The target is a phosphoribosyltransferase from Nitrobacteraceae, possibly one domain of it.

Target sequence: MSAVRFQKIEDKNRADHYYITEGDECLFLYEYTAGMGYAHSETNSLILNLKKKKGAGGYAWKGRAIASCAAALGPAINPRWLAQAVLVPIPPSKIKSDPMHDDRMTQVCKAIRSEATVDVRELIVQIRSTDAVHDGNRLKPEELEANYRIDEALCGAGDPKYIGVVDDMLTAGAHFSAAKNILSKRFPSSRITGFFIARRIFSNPFGEVSLDDLLA

Starting binder: RRGLFYTEEELEQIRRDNGDDEGELDDDVNASPADRLAVALHRIAAALEDAQGPDGPAAQRRAAHRAELDRLLAEGPAPKKLTPEEEEEYRRRR

Co-folded model of the target and the binder:
């Protein structure tokens, strides 16, 4: 029993992911603690290494992080489900012509090993590169979706039964919300699930608060 | 000693390789002040719904939705949870 198992976003933990609704199926393996660096946990180190950019110190650890993520995902995904699914990585913020293009999630997906055949397709592409902050504000799902297109050359004859959207971290949930919207419009019969290496959590004093605590 | 992904020596090396460079300000892993506020407000809203009690409309809605979600997930993307019996069988095979 050494393999990690998926946990799900549910009523008790959904508030942290405020673009995720009760109807969304989102699964995660680990928890990344916001505002805490490499020393906080092995998950924090894994995620930070996975997101390393070219030229940064410690970039050599990125390849290990990609391999570790794929090794965790493979045993965690039901192979009977995977045999009927297409895995779709969230597109990187920089497009392919950008020198800072980082296809880490495509690499993670393609490194997944399973008894089932793994069908990975970069179905979502961005029209233009984005930053995490745009004009001083984070991009909302609507803004992200407006910059998304479906690569029709990668589509098959019909709707896949299942689509697995794969991203490194579930934060507010804007990228998943945008991805689900464009995929569900294009593939109305597909059931869409989000797969995340980690969800973002907070250690601040505004953690879990009951009404009794508020009224005391 | 090896943890989930790294030995202690590897964790020390990772920290040395990254040095004092903690200046990636636009990375989406860091919560913005707006993110923290939104999370706090949503946590408060969830707590207020919980305070309606187990017979309240929020609790009834959540219970119905959870049951439907559990039904959908029984044959879904994650491996089926093993019964205690199945777990014991797999241990014997190892």
């Amino acid at each position: 029993m050494s393999a990690v198992r998926f946990q799900k976003i549910e009523d008790k933990n959904r508030a942290d992911h405020y673009y995720i609704t009760e109807g969304d199926e989102c699964l995660f393996l680990y928890e990344y603690t916001a505002g805490m660096g490499y020393a906080h946990s092995e998950t924090n180190s894994l995620i930070l290494n996975l997101k390393k950019k070219k030229g940064a110190g410690g970039y050599a650890w990125k390849g290990r992080a990609i391999a570790s993520c794929a090794a965790a995902l493979g045993p965690a995904i039901n192979p009977r489900w995977l045999a009927q699914a297409v895995l779709v990585p969230i597109p990187p913020s920089k497009i392919k012509s950008d020198p800072m293009h980082d296809d880490r999630m495509t690499q993670v997906c393609k490194a997944i090993r399973s008894e089932a055949t793994v069908d990975v397709r970069e179905l979502i592409v961005q029209i233009r590169s984005t930053d995490a902050v745009h004009d001083g504000n984070r991009l909302k799902p609507e803004e992200l979706e407006a910059n998304y297109r479906i690569d029709e050359a990668l589509c098959g004859a019909g709707d896949p039964k299942y689509i697995g959207v794969v991203d490194d971290m579930l934060t507010a949930g804007a990228h998943f919300s945008a991805a689900k919207n464009i995929l569900s419009k294009r593939f109305p019969s597909s059931r869409i699930t989000g797969f995340f290496i980690a969800r973002r959590i907070f250690s601040n004093p505004f953690g879990e608060v009951s009404l009794d605590d508020l009224l005391a | 000693r090896r943890g989930l992904f790294y030995t202690e020596e590897e964790l020390e090396q990772i920290r040395r390789d990254n040095g004092d460079d903690e200046g990636e300000l636009d990375d989406d892993v860091n919560a913005s002040p707006a993110d923290r506020l939104a999370v706090a407000l949503h946590r408060i809203a969830a707590a207020l719904e919980d305070a309606q009690g187990p017979d309240g409309p929020a609790a009834q809605r959540r219970a119905a939705h959870r049951a439907e979600l559990d039904r959908l997930l029984a044959e879904g993307p994650a491996p089926k949870k093993l019964t205690p019996e199945e777990e014991e069988e797999y241990r014997r095979r190892r």

All structures and binding changes here are computed predictions, not measurements.

## Variant 1

The edits are Glu10Gln/Ile14His, in the binder's first helix. Both original residues touch target Trp61; the glutamate also pairs with target Arg64, and the isoleucine meets target Tyr38. With these edits, predicted binding falls below that of the starting design.

The histidine adds a hydrogen bond to target Asn49, but the glutamine loses the salt bridge, which may outweigh that gain.

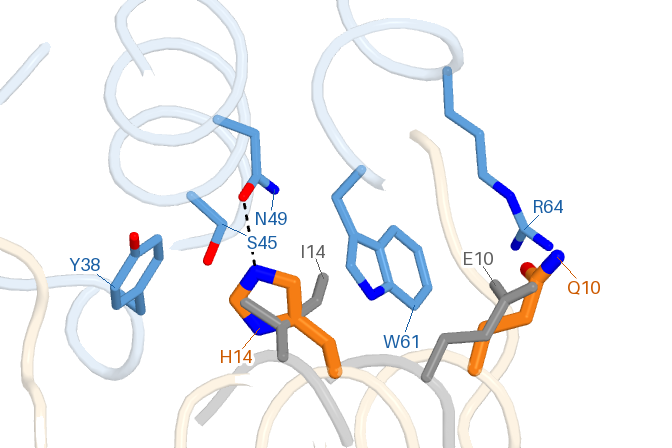
Glu10Gln/Ile14His near target Tyr38, Asn49, Trp61 and Arg64, with old side chains gray, new ones orange and target residues blue. Each close-up shows one of several predicted models, with close polar atoms joined by dashes; the text goes by what most predictions agree on, which may be fewer bonds.

## Variant 2

Glu24Leu/Ala31Leu changes the binder's central loop, where the glutamate grazes target Lys53 and Ala56 and the alanine rests on target Phe202. The predicted outcome is a decline.

No reliable pose emerges, so contacts cannot explain the loss.

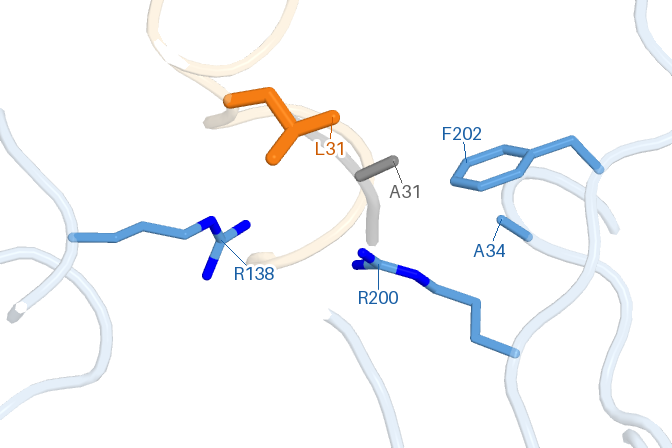
Ala31Leu, overlaid on the earlier pose, near target Arg200 and Phe202.

## Variant 3

Phe5Leu/Asn18Arg replaces a ring lying against target Tyr30, Glu42 and Leu46, and an amide hydrogen-bonded to target Tyr38 and Lys52. The prediction is a large regression from the current lead, still the starting design.

The binder's placement becomes uncertain. Leucine may pack less fully, and the target lysine may repel arginine.

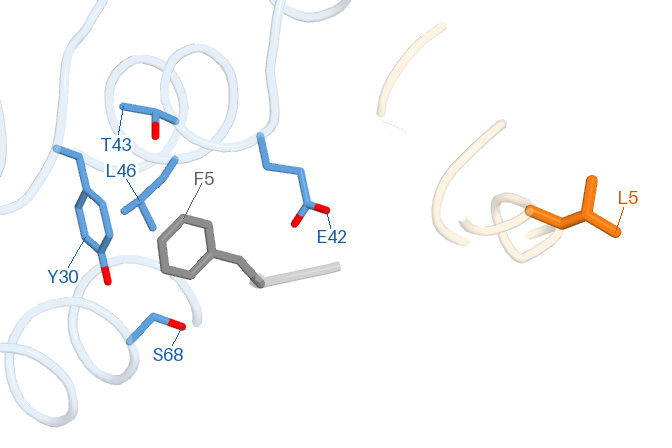
Phe5Leu, overlaid on the earlier pose, near target Tyr30, Glu42 and Leu46.

## Variant 4

Tyr6Ser/Pro79Leu alters separate binder loops. The tyrosine contacts target Ser45, Leu46 and Trp61 and hydrogen-bonds to Asn49, while the proline lies along target Ala76 to Asn78. Swapped into the current lead, the pair impairs modelled binding.

The leucine gains a backbone hydrogen bond with target Ala76, but the serine only brushes target Arg64. Lost aromatic packing is the likelier cost.

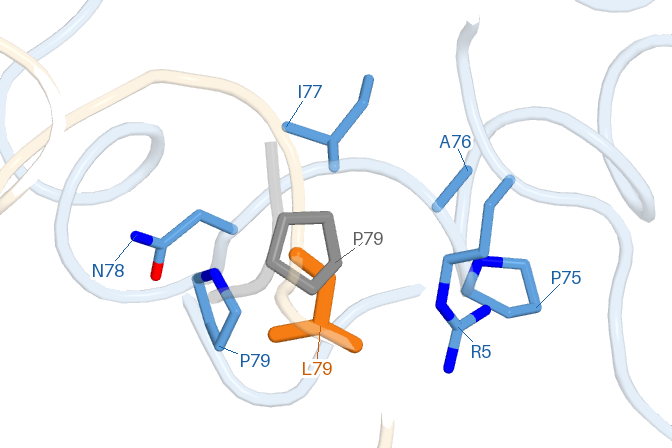
Pro79Leu beside target Arg5, Ala76 and Asn78.

## Variant 5

Tyr6Arg/Ala78Ser replaces the same tyrosine and an alanine touching target Phe6. If these edits are introduced, the predicted verdict is impairment.

The serine makes only glancing contacts. The arginine gives up the tyrosine's packing and puts positive charge beside target Arg64, probably a poor exchange.

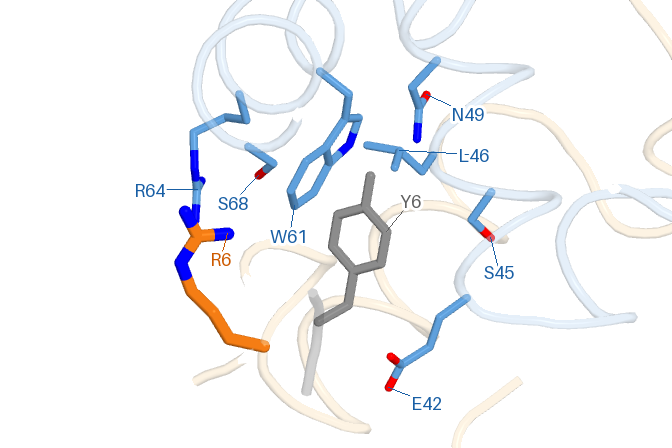
Tyr6Arg near target Leu46, Trp61 and Arg64.

## Variant 6

Asp28Trp/Asn30Thr changes the central loop, where the aspartate forms a salt bridge with target Lys51 and the asparagine skims target Gly35, Arg138 and Arg200. The computed outcome is a steep decline.

There is no dependable pose. A bulky, neutral ring may be ill suited to this basic patch.

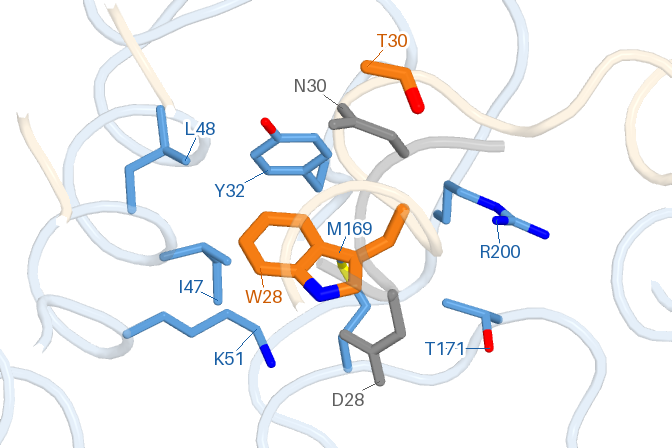
Asp28Trp/Asn30Thr near target Tyr32, Lys51 and Arg200.

## Variant 7

Ala31Gln/Arg36Ser edits the central loop and second helix, where both original residues lean on target Phe202. This registers as a large predicted regression from the current lead.

The binder cannot be placed with confidence. Crowding by glutamine and lost packing from the arginine's long chain are both plausible causes.

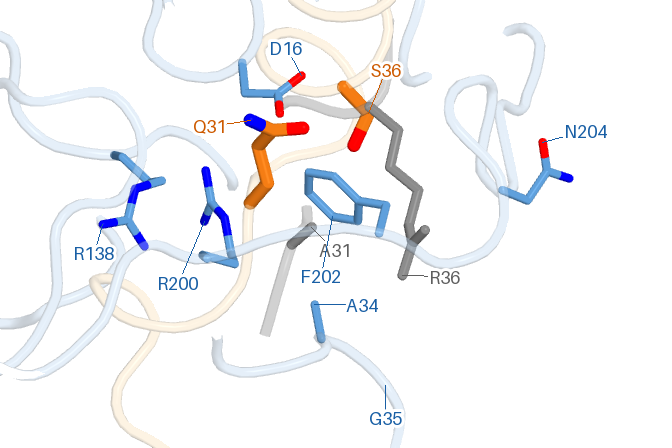
Ala31Gln/Arg36Ser around target Arg200 and Phe202.

## Variant 8

Ala31Asn/Asp35Tyr replaces the alanine on target Phe202 and an aspartate that engages target Tyr18, Arg138 and Arg200. Placed in the current lead, the pair sharply weakens predicted binding.

Again the pose is unresolved. Removing a negative charge beside the target's arginines may be costly, though neither edit is tested alone.

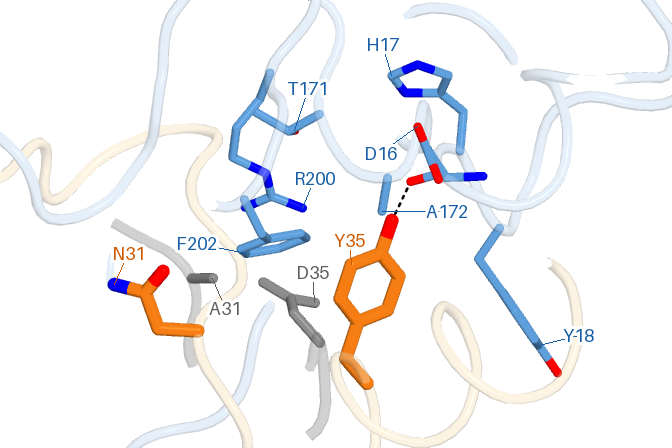
Ala31Asn/Asp35Tyr near target Tyr18, Arg200 and Phe202.

## Variant 9

Tyr6Pro/Arg15Gln exchanges the tyrosine against target Leu46 and Trp61 and a first-helix arginine touching target Ala39. With both in place, binding is expected to suffer.

Neither new residue makes much contact, and binder Leu4 and Phe5 lose their backbone hydrogen bonds to target Glu42. Proline lacks both an aromatic ring and a backbone NH, so it probably unsettles this loop.

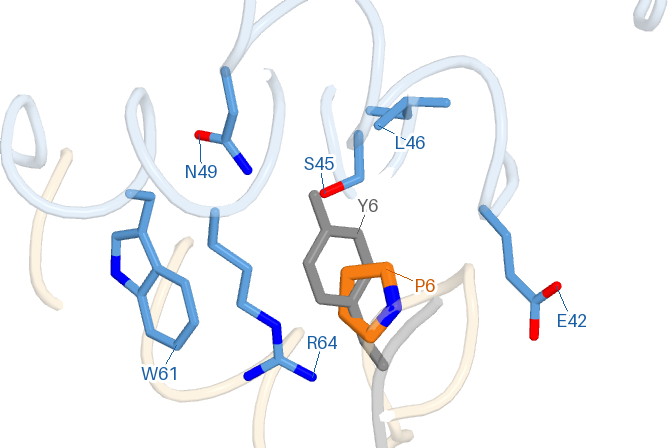
Tyr6Pro near target Glu42, Ser45 and Trp61.

## Variant 10

The binder receives Gly3Arg/Ile14Ala. The glycine lightly touches target Glu42, and the isoleucine spans target Tyr38 and Trp61. The result is a decline in modelled binding.

The arginine finds no lasting partner, and the alanine reaches only the tryptophan. Binder Tyr6 also loses its backbone bond to target Glu42, suggesting that the disturbance spreads.

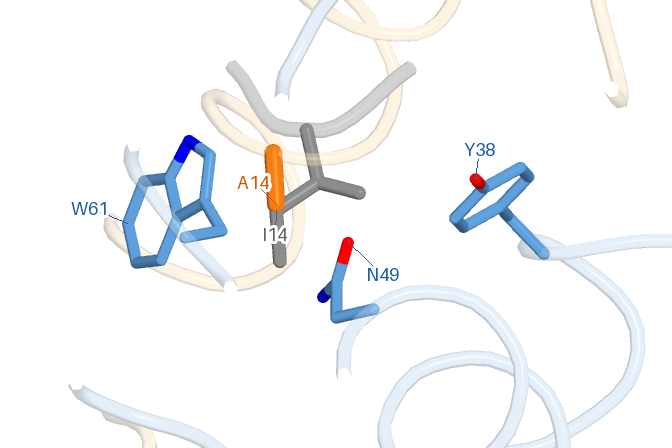
Ile14Ala beside target Tyr38, Asn49 and Trp61.

## Variant 11

Asp28Glu/Ala31Gly changes the central-loop residues that pair with target Lys51 and rest on target Phe202. The prediction is an improvement on the current lead, and both edits are carried forward.

The glutamate makes a backbone hydrogen bond to target Arg200, and binder Asn30 bonds to the backbone of target Gly35. The new glycine scarcely touches the target but may let the loop settle. That would fit the declines with larger residues at binder position 31, although each had a companion edit.

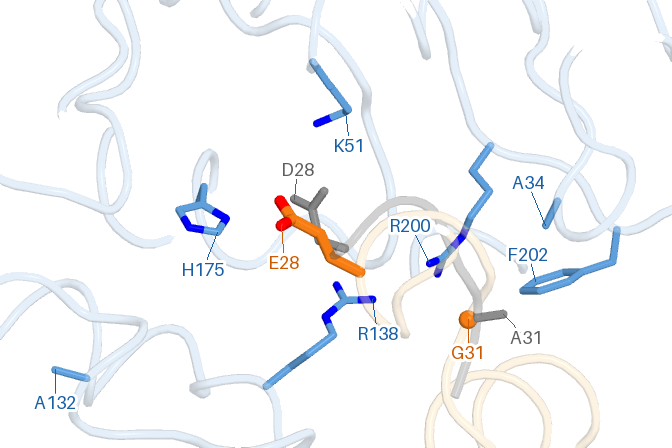
Asp28Glu/Ala31Gly near target Lys51, Arg200 and Phe202.

## Variant 12

Asp27Glu/Leu69Arg replaces a loop aspartate grazing target Gly136, Arg138 and Arg200, and a third-helix leucine grazing target Lys8 and Glu25. Added to the current lead, the pair boosts predicted binding and is kept.

The arginine hydrogen-bonds to the backbone of target Asp24, in an acidic stretch that should suit it. The glutamate makes little contact, yet its loop rearranges: binder Asp21, Glu22 and Glu24 engage target Lys52, Tyr38 and Gly35 respectively, while binder Glu28 and Asp35 release target Arg200. Either region could supply the gain.

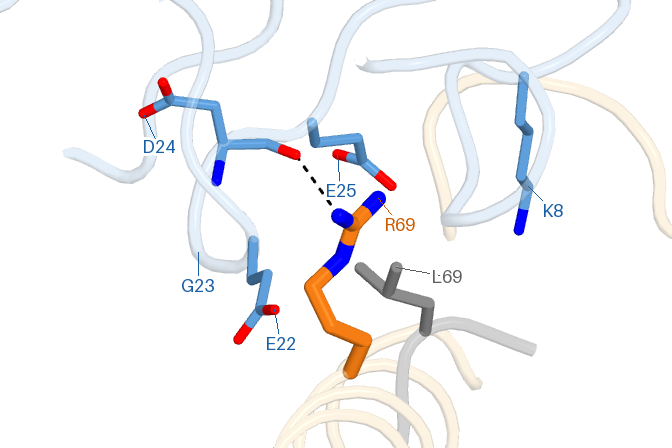
Leu69Arg beside target Glu22, Asp24 and Glu25.

## Variant 13

Glu10Lys/Arg69Glu reverses the charges facing target Arg64 and Asp24. If it is introduced, the computed verdict is impairment.

Neither new residue holds a contact, and binder Leu4 and Phe5 lose backbone bonds to target Glu42. Charge repulsion at either site is a reasonable explanation.

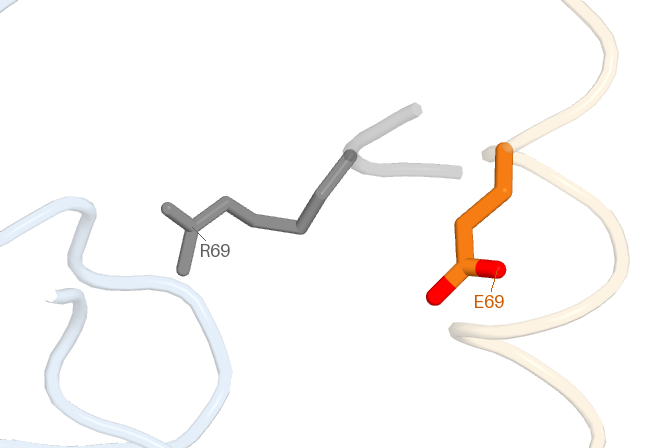
Arg69Glu, with the old binder overlaid on the new pose and no target residue close enough to draw.

## Variant 14

Leu4Glu/Leu11Pro changes residues that meet target Glu42, the first through its backbone and the second by packing. The predicted outcome is a decline.

The glutamate keeps the backbone bond and adds a hydrogen bond to target Tyr30. The proline loses contact, and binder Tyr6 slips from target Glu42 and Leu46, perhaps because proline distorts the first helix.

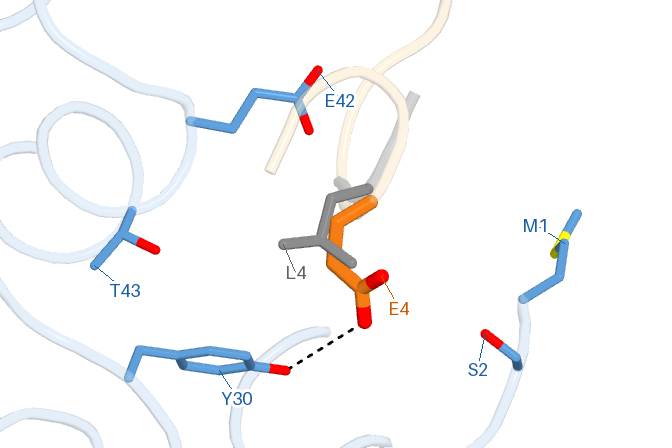
Leu4Glu near target Tyr30 and Glu42.

## Variant 15

Leu4Ser/Lys81Tyr replaces the leucine backbone-bonded to target Glu42 and a loop lysine with no stable partner. Predicted binding is about level with the current lead, so neither edit is kept.

The tyrosine settles against target Phe6, Lys8 and Leu27, but binder Ala78 leaves that phenylalanine and the serine loses the backbone bond. Gains and losses may cancel.

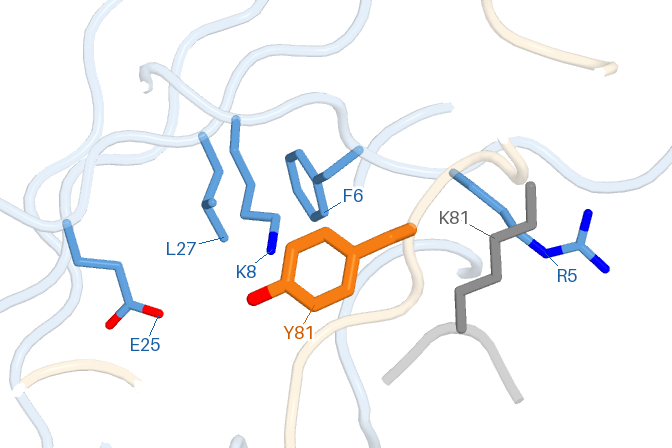
Lys81Tyr near target Phe6, Lys8 and Leu27, with the old binder overlaid on the new pose.

## Variant 16

Glu28Val/Arg36Leu replaces a glutamate that now pairs with target Lys53 and touches Ala132, and the arginine on target Phe202. Swapped into the current lead, the pair impairs modelled binding.

The leucine preserves that packing, but the valine forfeits the salt bridge, and binder Asp21, Glu22 and Glu24 lose their recently gained contacts. The loop seems to need an acid here.

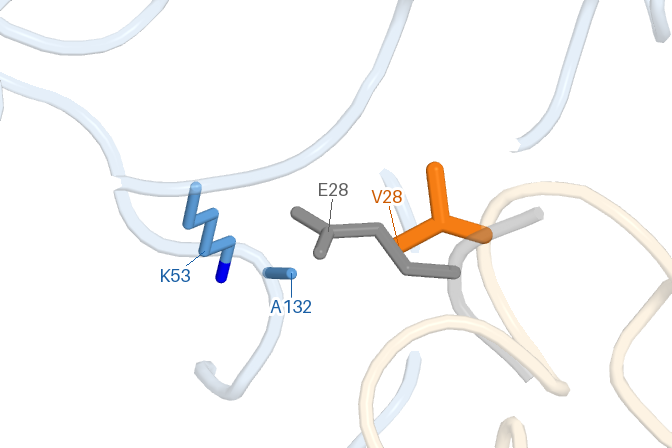
Glu28Val beside target Lys53 and Ala132.

## Variant 17

Phe5Leu/Arg69Leu exchanges the ring on target Tyr30, Glu42 and Leu46 and the arginine bonded to target Asp24. With these edits, binding is expected to weaken.

Binder Leu5 keeps its backbone bond but packs only against target Leu46, while binder Leu69 merely brushes target Glu22. Both losses could contribute.

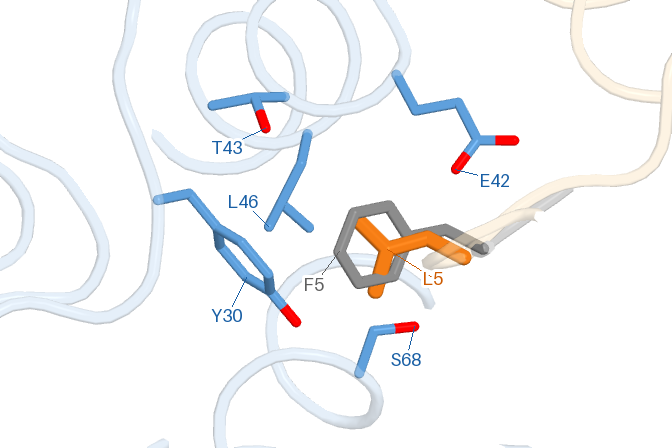
Phe5Leu near target Tyr30, Glu42 and Leu46.

## Variant 18

Pro77Ala/Lys80Tyr changes the loop after the third helix. The proline sits among target Glu25, Leu27, Trp81, Thr193 and Phe195, while the lysine has no consistent contact. The predicted outcome is an improvement, and both edits are kept.

The loop shifts register. Binder Pro79 takes over the vacated pocket and the backbone bond with target Asn78, the alanine moves to target Tyr162, and the tyrosine covers target Phe6, Lys8 and Leu27. Filling both pocket and neighbouring patch may explain the gain, though covering that patch brought no net benefit in variant 15.

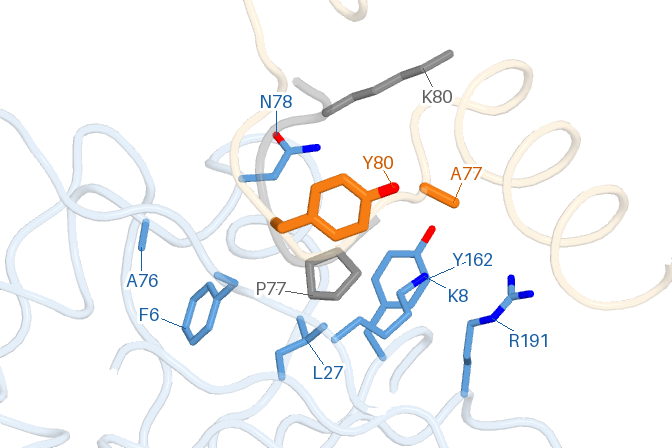
Pro77Ala/Lys80Tyr near target Phe6, Lys8, Leu27 and Tyr162, with the old binder overlaid on the new pose.

## What the predictions favor

The best design is variant 18, which carries Asp27Glu/Asp28Glu/Ala31Gly/Leu69Arg/Pro77Ala/Lys80Tyr. It has a confidently modelled interface and is predicted to bind far better than the start.

Final binder: RRGLFYTEEELEQIRRDNGDDEGELDEEVNGSPADRLAVALHRIAAALEDAQGPDGPAAQRRAAHRAERDRLLAEGAAPYKLTPEEEEEYRRRR

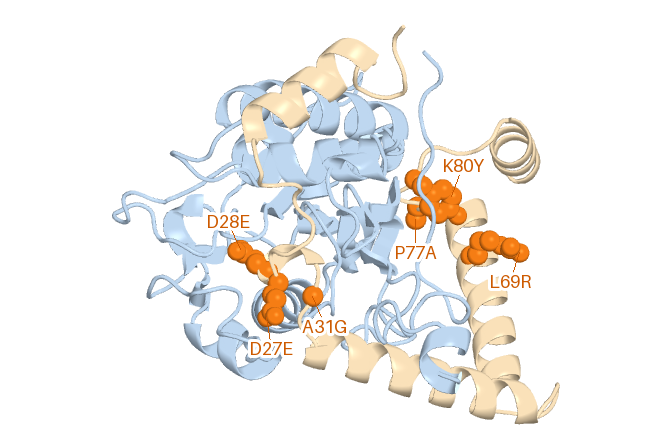
The final complex, with the target pale blue, the binder pale orange and side chains that differ from the start as orange spheres.

Because edits came in pairs, preferences at single positions are inferences. Near the binder's N-terminus, the predictions favor aromatics at 5 and 6 against target Tyr30, Leu46 and Trp61, with the backbone free to bond to target Glu42. They also favor an acid at binder position 10 facing target Arg64, a sizeable aliphatic residue at 14 and a hydrogen-bonding amide at 18.

In the binder's middle, they favor acids at 28 and 35 facing the target's lysines and arginines, and glycine at 31. Further along, they favor arginine at 69, although it holds no steady contact in the final complex, and a proline in the pocket by target Trp81 and Phe195, supplied here by binder Pro79 with Tyr80 beside it.

The predictions disfavor proline at binder positions 6 and 11, reversed charges at 10 and 69, hydrophobic residues at 28, and side chains larger than alanine at 31.